Biochemist: The target is the pig carbohydrate-binding protein AWN: AWNRRSRSCGGVLRDPPGKIFNSDGPQKDCVWTIKVKPHFHVVLAIPPLNLSCGKEYVELLDGPPGSEIIGKICGGISLVFRSSSNIATIKYLRTSGQRASPFHIYYYADPEGPLQFPYFDRQTIIATEKNIP

The starting design is a 93-residue minibinder: SELDDLKDALGQARKDLKFSKNLLKEFKKGGDPNEIRGAMMAAEYLRNRALYAVKLAEKSKNAKDPEFKKLVKEYKKVAKEIKEVYDEMKKLL

Co-folded model of the target and the binder:
């Protein structure tokens, strides 16, 4: 049986806040696209992932699938990312035969406008790149 | 308007707080330490966002408007409650 609450590999996610849960399954690659209201931005809170580096990783995209990849993560430190638009994409990729490591990523919406939090410390964003071989 | 922006931000912050409280409830039943640390990081971000929004709102030309002041007070309360959730999560580690 299937329903919206049991979806474990990819999909379009709306109505933040929420979480993404990755688990082992038949699909090799999973793609989650988070869409928020047009005058908001997507915020991803990514805890330290404990993936098998070289065999699985997460790509962060600033926009829909096909957009600029802003980070590749297999482990390391936690980070917060804020999209430039109302859409962000998370891709999970693994090599054939690799068992998918479980993880959670949390997503939120930030308002656009004069009360906009300056969403990044440049040091925090730069740290996302150092975990990719 | 700036008032509408504040209402939207506060509305979202209340949803975020409810979500964080639900995560804490689940973690008290047993939680993976990395999930808890991730939720704590998110709570810290959300609180900092709330405090920054309050700071900007208090410097606004609308800062003396009674409805604006009411919303700022409510936002401060949300920020305080997010901190409390953060502290409770920390106790589970």
């Amino acid at each position: 049986a299937w329903n919206r609450r049991s979806r474990s590999c990819g999909g379009v996610l709306r109505d933040p806040p929420g979480k993404i849960f990755n688990s082992d399954g038949p699909q090799k690659d999973c793609v989650w696209t988070i869409k928020v209201k047009p005058h908001f931005h997507v915020v991803l809170a990514i805890p330290p992932l404990n993936l098998s580096c070289g065999k699985e990783y997460v790509e962060l995209l600033d926009g829909p699938p096909g957009s600029e990849i802003i980070g590749k993560i297999c482990g390391g430190i936690s980070l917060v990312f804020r999209s430039s638009s109302n859409i962000a994409t998370i891709k999970y990729l693994r090599t054939s035969g690799q068992r998918a490591s479980p993880f959670h990523i949390y997503y939120y919406a930030d308002p656009e406008g004069p009360l906009q939090f300056p969403y990044f410390d440049r040091q925090t964003i730069i740290a996302t790149e150092k975990n990719i071989p | 308007s700036e008032l509408d922006d504040l209402k939207d931000a506060l509305g979202q912050a209340r949803k975020d707080l409810k979500f964080s409280k639900n995560l804490l409830k689940e973690f008290k039943k047993g939680g993976d330490p990395n999930e808890i640390r991730g939720a704590m990081m998110a709570a810290e971000y959300l609180r900092n966002r709330a405090l920054y929004a309050v700071k900007l709102a208090e410097k606004s030309k609308n800062a003396k408007d009674p409805e604006f002041k009411k919303l700022v007070k409510e936002y401060k309360k949300v920020a305080k409650e997010i901190k409390e959730v953060y502290d409770e999560m920390k106790k589970l580690l």

Where do they meet?

Structural biologist: Two binder helices lie across the target's strands and adjoining loops. Helix 1 faces target Pro17, Tyr106 and Tyr108, while helix 2 reaches target His104, Val80 and Asp110. All structures and outcomes here are computed, and none is confirmed by experiment. Each step makes substitutions in the template, the best binder so far, and is compared with it.

Biochemist: What does Asp5Val do?

Structural biologist: Asp5, on helix 1, only grazes target Pro114. The ranking is essentially unchanged. Valine rests against target Leu115, apparently to little benefit.

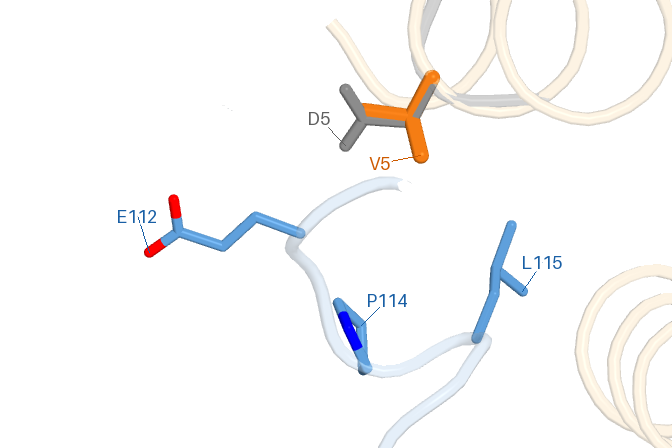
Asp5Val near target Pro114 and Leu115, with the old side chain gray, the new one orange and target residues blue. Throughout, dashed lines are the polar contacts of just the one model drawn; the description keeps to bonds found in a majority of the models.

Biochemist: And Arg49His, on helix 2?

Structural biologist: Arg49 forms a salt bridge with target Asp110, hydrogen-bonds to the Ala109 backbone and touches Phe117. The substitution is predicted to impair binding. Histidine hydrogen-bonds to Asp110, but binder Glu35 and Met41 lose contacts elsewhere, which may contribute.

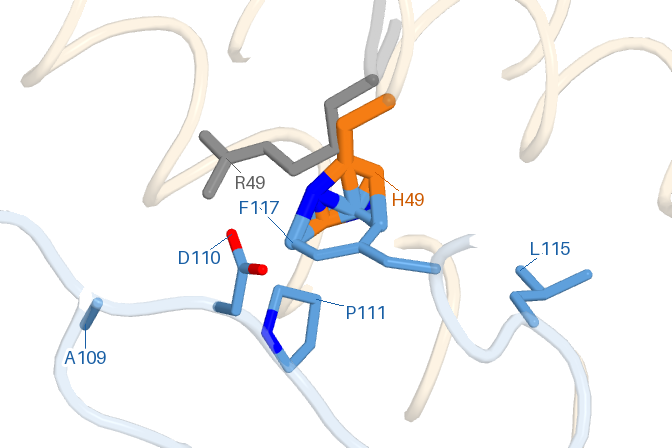
Arg49His beside target Ala109, Asp110 and Phe117.

Biochemist: What about Asp5Met + Ala42Leu + Ala53Trp?

Structural biologist: Ala42, on helix 2, sits against target Tyr108, while Asp5 and Ala53 skim target Pro114 and Leu115. This design ranks lower. All three larger side chains find contacts, yet binder Phe19 and Leu46 come away from Tyr108. Added bulk may disturb the fit, though no single substitution can be blamed.

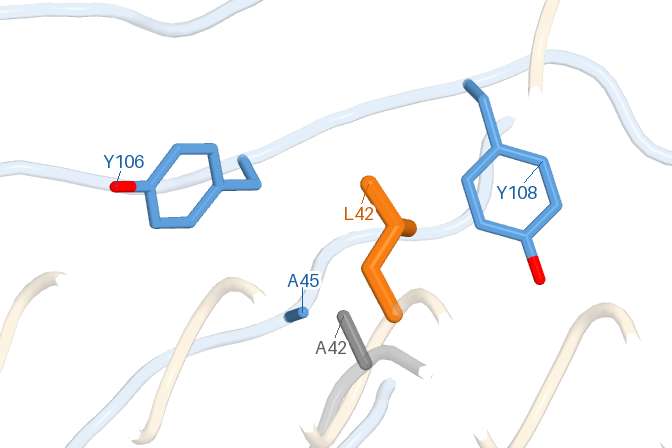
Ala42Leu with target Ala45, Tyr106 and Tyr108.

Biochemist: How does Phe19Trp + Tyr45Val fare?

Structural biologist: Phe19, on helix 1, nestles among target Pro17, Gly18, Tyr106 and Tyr108. Tyr45, on helix 2, covers target Val43, Val80 and Phe117 and hydrogen-bonds to Asp110. The pair is predicted to destabilize the complex. Tryptophan loses both target tyrosines, and valine reaches only target Phe120, so either could be responsible.

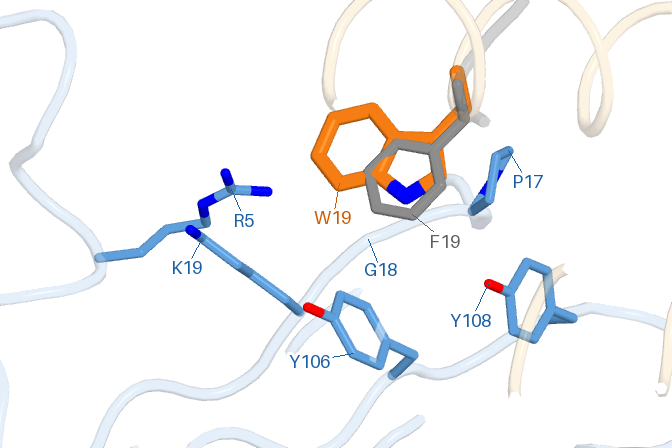
Phe19Trp among target Pro17, Lys19, Tyr106 and Tyr108.

Biochemist: What happens with Arg49Ser?

Structural biologist: This again removes the arginine's links to target Ala109, Asp110 and Phe117. The design ranks higher and becomes the template. Serine hydrogen-bonds to Asp110 and touches target Phe120. Binder Tyr45 gains a hydrogen bond to target Arg82, and binder Asn34 meets target Pro48. The salt bridge seems dispensable, and helix 2 may settle more favorably with serine.

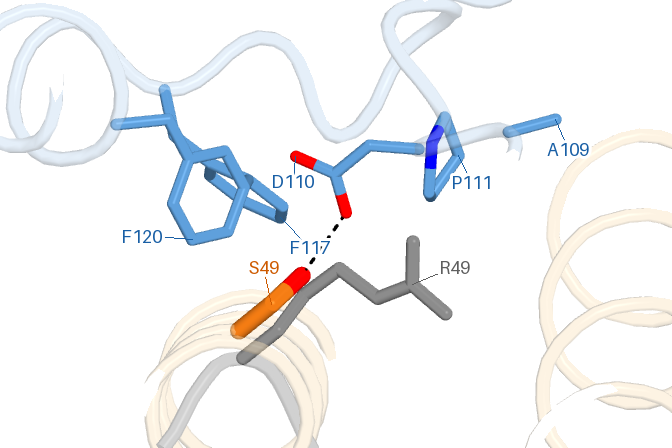
Arg49Ser near target Asp110, Phe117 and Phe120.

Biochemist: And Tyr52Lys?

Structural biologist: Tyr52, on helix 2, lies against target Phe117, Tyr119 and Phe120. Predicted binding stays about level, so tyrosine remains. Lysine keeps Phe117 and hydrogen-bonds to the target's Gln116 backbone, perhaps offsetting the lost aromatic packing.

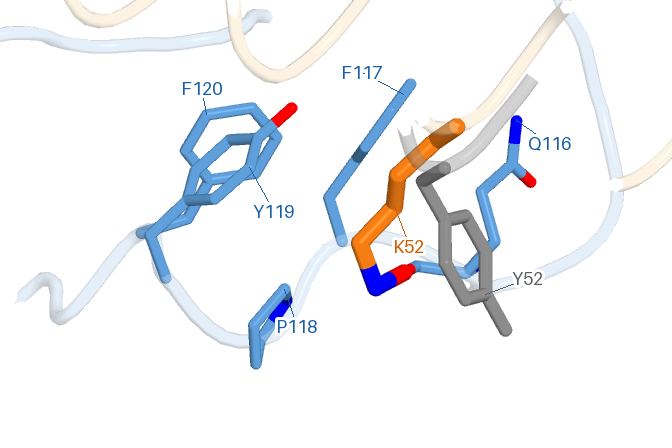
Tyr52Lys beside target Gln116, Phe117 and Tyr119.

Biochemist: What does Phe19His do?

Structural biologist: Phe19 now touches target Trp2 as well as Pro17, Gly18 and both tyrosines. The variant ranks lower. Histidine loses Gly18 and Tyr106, suggesting that a smaller, more polar ring covers this largely nonpolar patch less well.

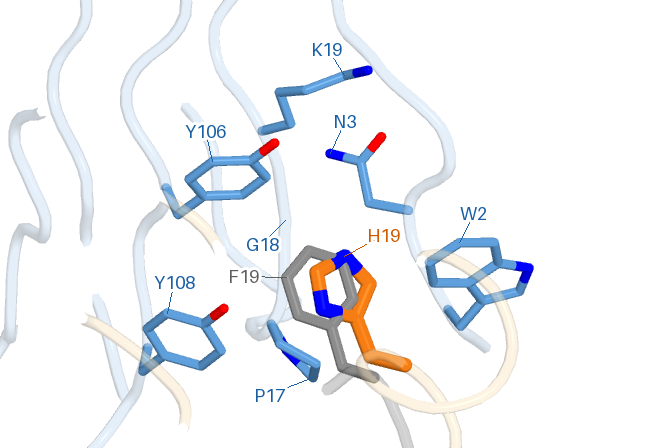
Phe19His among target Trp2, Pro17, Tyr106 and Tyr108.

Biochemist: How about Leu6Tyr + Leu23Ala + Tyr52Arg?

Structural biologist: On helix 1, Leu6 currently has no steady partner and Leu23 leans on target Tyr106. Tyr52 has its aromatic neighbors. Together the substitutions are predicted to impair binding. Tyr6 reaches target Leu115, but Ala23 scarcely meets Tyr106, Arg52 keeps only target Phe117, and binder Tyr45 loses target Asp110. Those losses plausibly outweigh the gain.

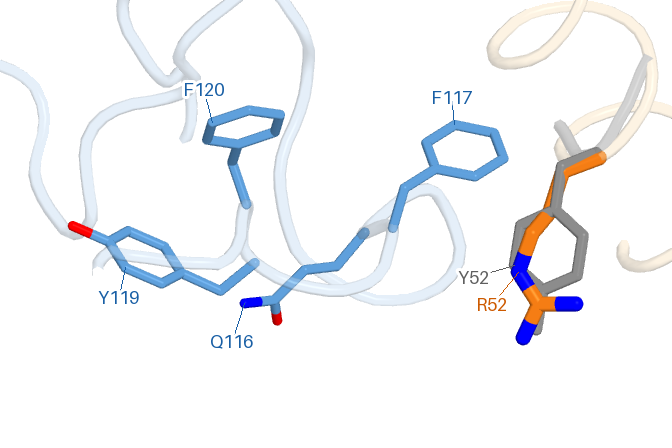
Tyr52Arg with target Phe117, Tyr119 and Phe120.

Biochemist: And Asp16Ile + Leu46Lys + Tyr52Phe?

Structural biologist: Asp16 and Leu46 meet target Tyr108 from helices 1 and 2, and Tyr52 sits as before. This step ranks lower. Ile16 adds target Pro17 and Lys46 forms a salt bridge with target Asp110, while Phe52 retains only target Phe117. Binder Phe19 loses Tyr108, and binder Gln12 its hydrogen bond to the target's Pro16 backbone, so helix 1 may be less well seated.

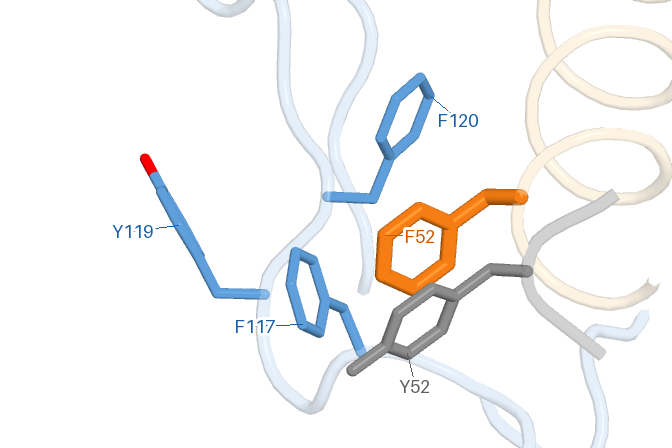
Tyr52Phe beside target Phe117, Tyr119 and Phe120.

Biochemist: What comes of Glu35Thr + Tyr52Ile?

Structural biologist: Glu35, on helix 2, hydrogen-bonds to target His104, and Tyr52 contacts the same aromatic cluster. The combination is predicted to destabilize the complex. Threonine instead touches target Pro47, and isoleucine target Pro118. The shorter side chains probably cannot reach the old partners, but their effects are not separable.

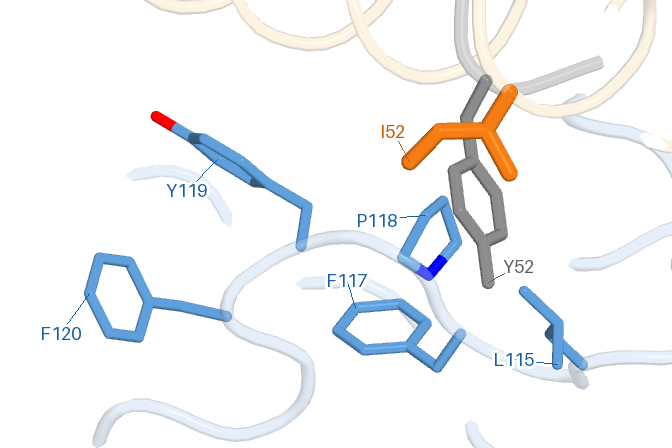
Tyr52Ile near target Phe117, Pro118 and Tyr119.

Biochemist: What about Asp8Thr + Phe19Thr + Ala42Leu?

Structural biologist: Asp8, on helix 1, forms a salt bridge with target Lys37 and a hydrogen bond with His39. Phe19 and Ala42 both contact target Tyr108. The design ranks far lower. Its placement is too uncertain to read contacts from, though removing a ring while adding bulk nearby could spoil the fit.

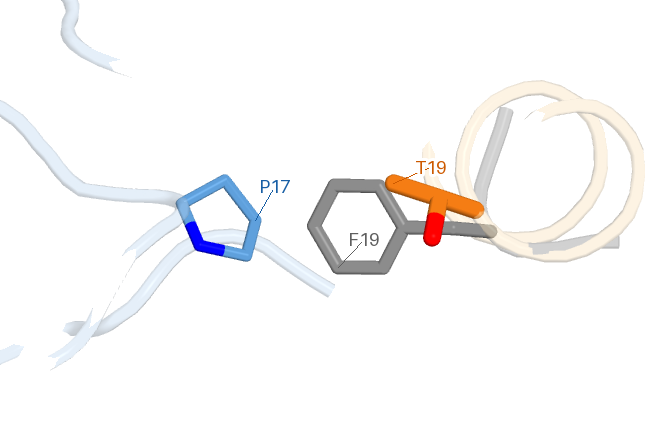
Phe19Thr near target Pro17, with the old binder overlaid on the new pose.

Biochemist: And Phe19Tyr + Ser49Tyr?

Structural biologist: Phe19 occupies its patch around target Pro17, and Ser49 hydrogen-bonds to target Asp110. The pair is predicted to impair binding. Tyr49 spreads over target Asp110, Pro111, Phe117 and Phe120, but Tyr19 loses target Trp2 and Tyr108. Its added hydroxyl may be poorly accommodated, although this step cannot isolate that.

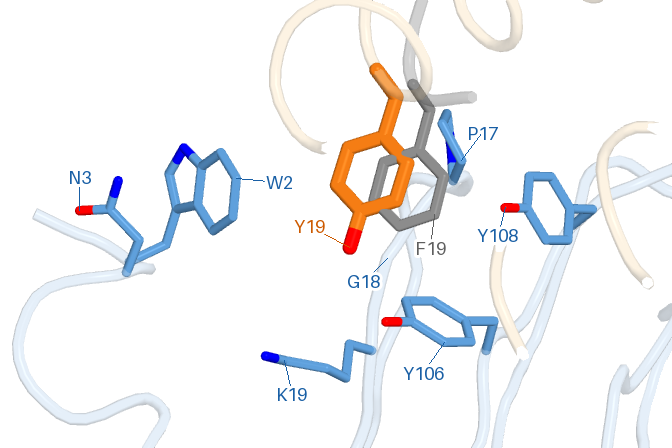
Phe19Tyr among target Pro17, Gly18, Tyr106 and Tyr108.

Biochemist: How does Met41Ala + Leu56Lys fare?

Structural biologist: Both are on helix 2, Met41 against target Ser78 and Val80, and Leu56 against target Leu115. The pair is predicted to stabilize the complex and joins Ser49 in the template. Ala41 makes only glancing contact, and Lys56 has no steady partner. Binder Asn34 gains a hydrogen bond to the target's Pro48 backbone, and binder Tyr45 presses against target Arg82. The helix may sit more comfortably, but the contacts offer no clear explanation.

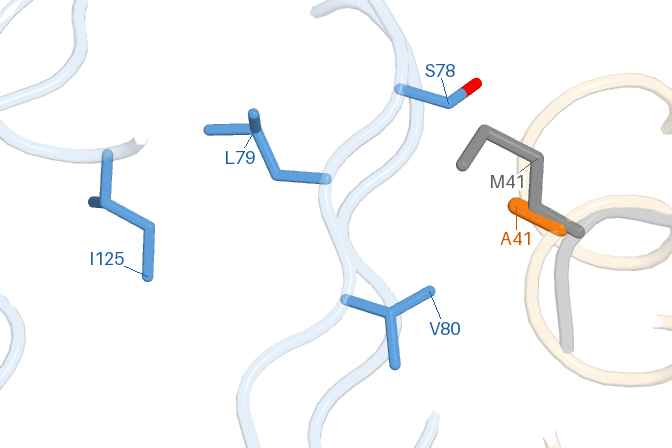
Met41Ala beside target Ser78, Leu79 and Val80.

Biochemist: What does Tyr52Lys do on this template?

Structural biologist: Here Tyr52 touches target Pro114. The ranking again hardly moves, and the template stands. Lysine meets target Glu112 instead. Such shifting partners suggest a loosely defined edge of the interface.

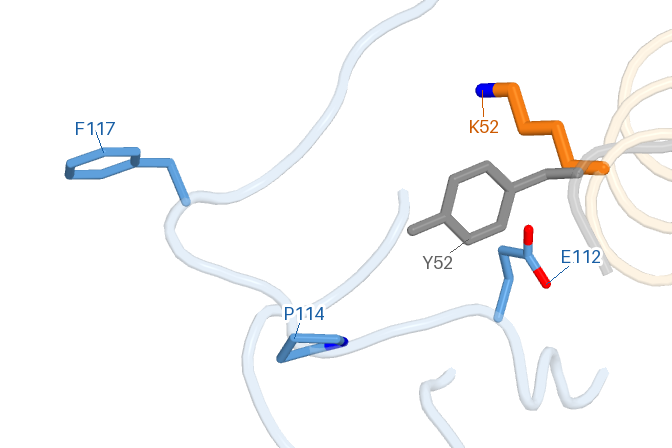
Tyr52Lys with target Glu112, Pro114 and Phe117.

Biochemist: And Ser49Tyr alone?

Structural biologist: Ser49 has just its hydrogen bond to target Asp110. Predicted binding is about the same, so serine stays. Tyrosine packs broadly and hydrogen-bonds to the target's Pro111 backbone, while helix 1 sheds some contacts. Size alone therefore cannot explain position 49. This also points toward Phe19Tyr as the earlier liability, although the template differed.

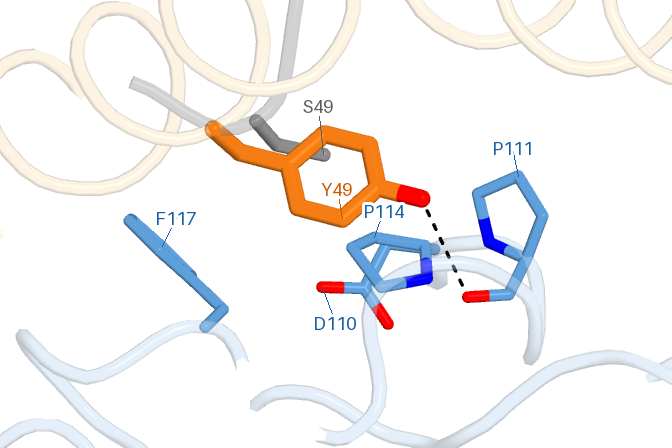
Ser49Tyr near target Asp110, Pro111 and Phe117.

Biochemist: What about Tyr45Phe?

Structural biologist: Tyr45 lies over target Val43 and Val80 and hydrogen-bonds to Arg82 and Asp110. The variant ranks about level and is not carried forward. Phenylalanine loses both bonds but preserves most of the packing, so the ring probably matters more than the hydroxyl.

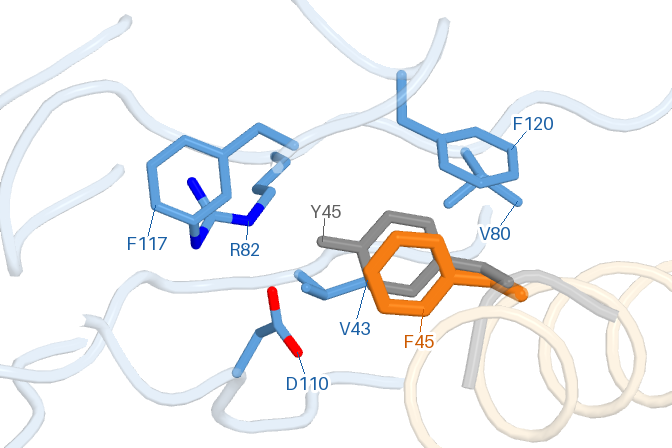
Tyr45Phe among target Val43, Val80, Arg82 and Asp110.

Biochemist: And Arg14Lys + Asp16Gln + Lys77Glu?

Structural biologist: Asp16 touches target Tyr108, while Arg14 on helix 1 and Lys77 on helix 3 have no steady target contact. The set is predicted to improve binding slightly and is kept. Gln16 retains Tyr108, adds target Pro17 and hydrogen-bonds to the target's Ala109 backbone. Its longer, neutral amide is a plausible contributor, since Lys14 and Glu77 still lack partners, but it is not assessed alone.

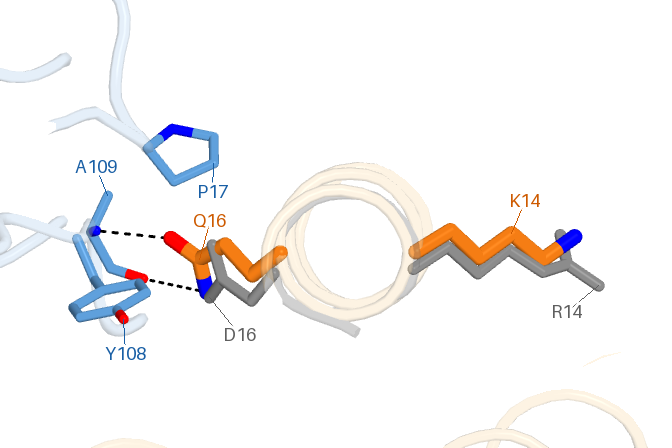
Asp16Gln and Arg14Lys with target Pro17, Tyr108 and Ala109.

Biochemist: Which design is best overall?

Structural biologist: The one carrying Arg14Lys + Asp16Gln + Met41Ala + Arg49Ser + Leu56Lys + Lys77Glu. It ranks far higher than the start, and its interface is predicted with confidence.

Its sequence is: SELDDLKDALGQAKKQLKFSKNLLKEFKKGGDPNEIRGAMAAAEYLRNSALYAVKKAEKSKNAKDPEFKKLVKEYKEVAKEIKEVYDEMKKLL

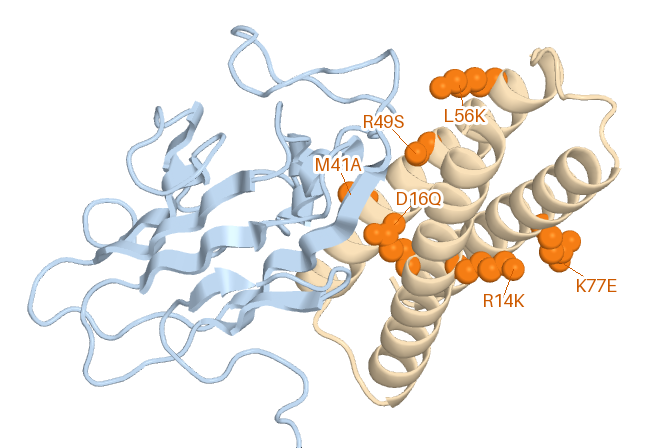
The final complex, with the target pale blue, the binder pale orange and side chains that differ from the start as orange spheres.

Biochemist: So what does this target want from a binder?

Structural biologist: The predictions favor two aromatic anchors. Binder position 19 prefers phenylalanine against target Pro17, Gly18, Tyr106 and Tyr108, and every design replacing it ranks lower. Position 45 accepts tyrosine or phenylalanine over target Val43 and Val80. Binder Leu23, Leu46 and a small Ala42 complete the nonpolar cover on the target's tyrosines.

Around that core, the favored design places hydrogen bonds from binder Gln12, Gln16 and Asn34 to the target backbone, from Glu35 to target His104, and from Ser49 to target Asp110. Serine outranks arginine and histidine at 49, with tyrosine about equal. Ala41 and Lys56 are favored as a pair, and position 52 tolerates lysine.

The predictions argue against combinations that enlarge Ala42, shorten Leu23 or Glu35, or put a charge at 46. Extra contacts or salt bridges do not appear to compensate when the packing around target Tyr108 loosens.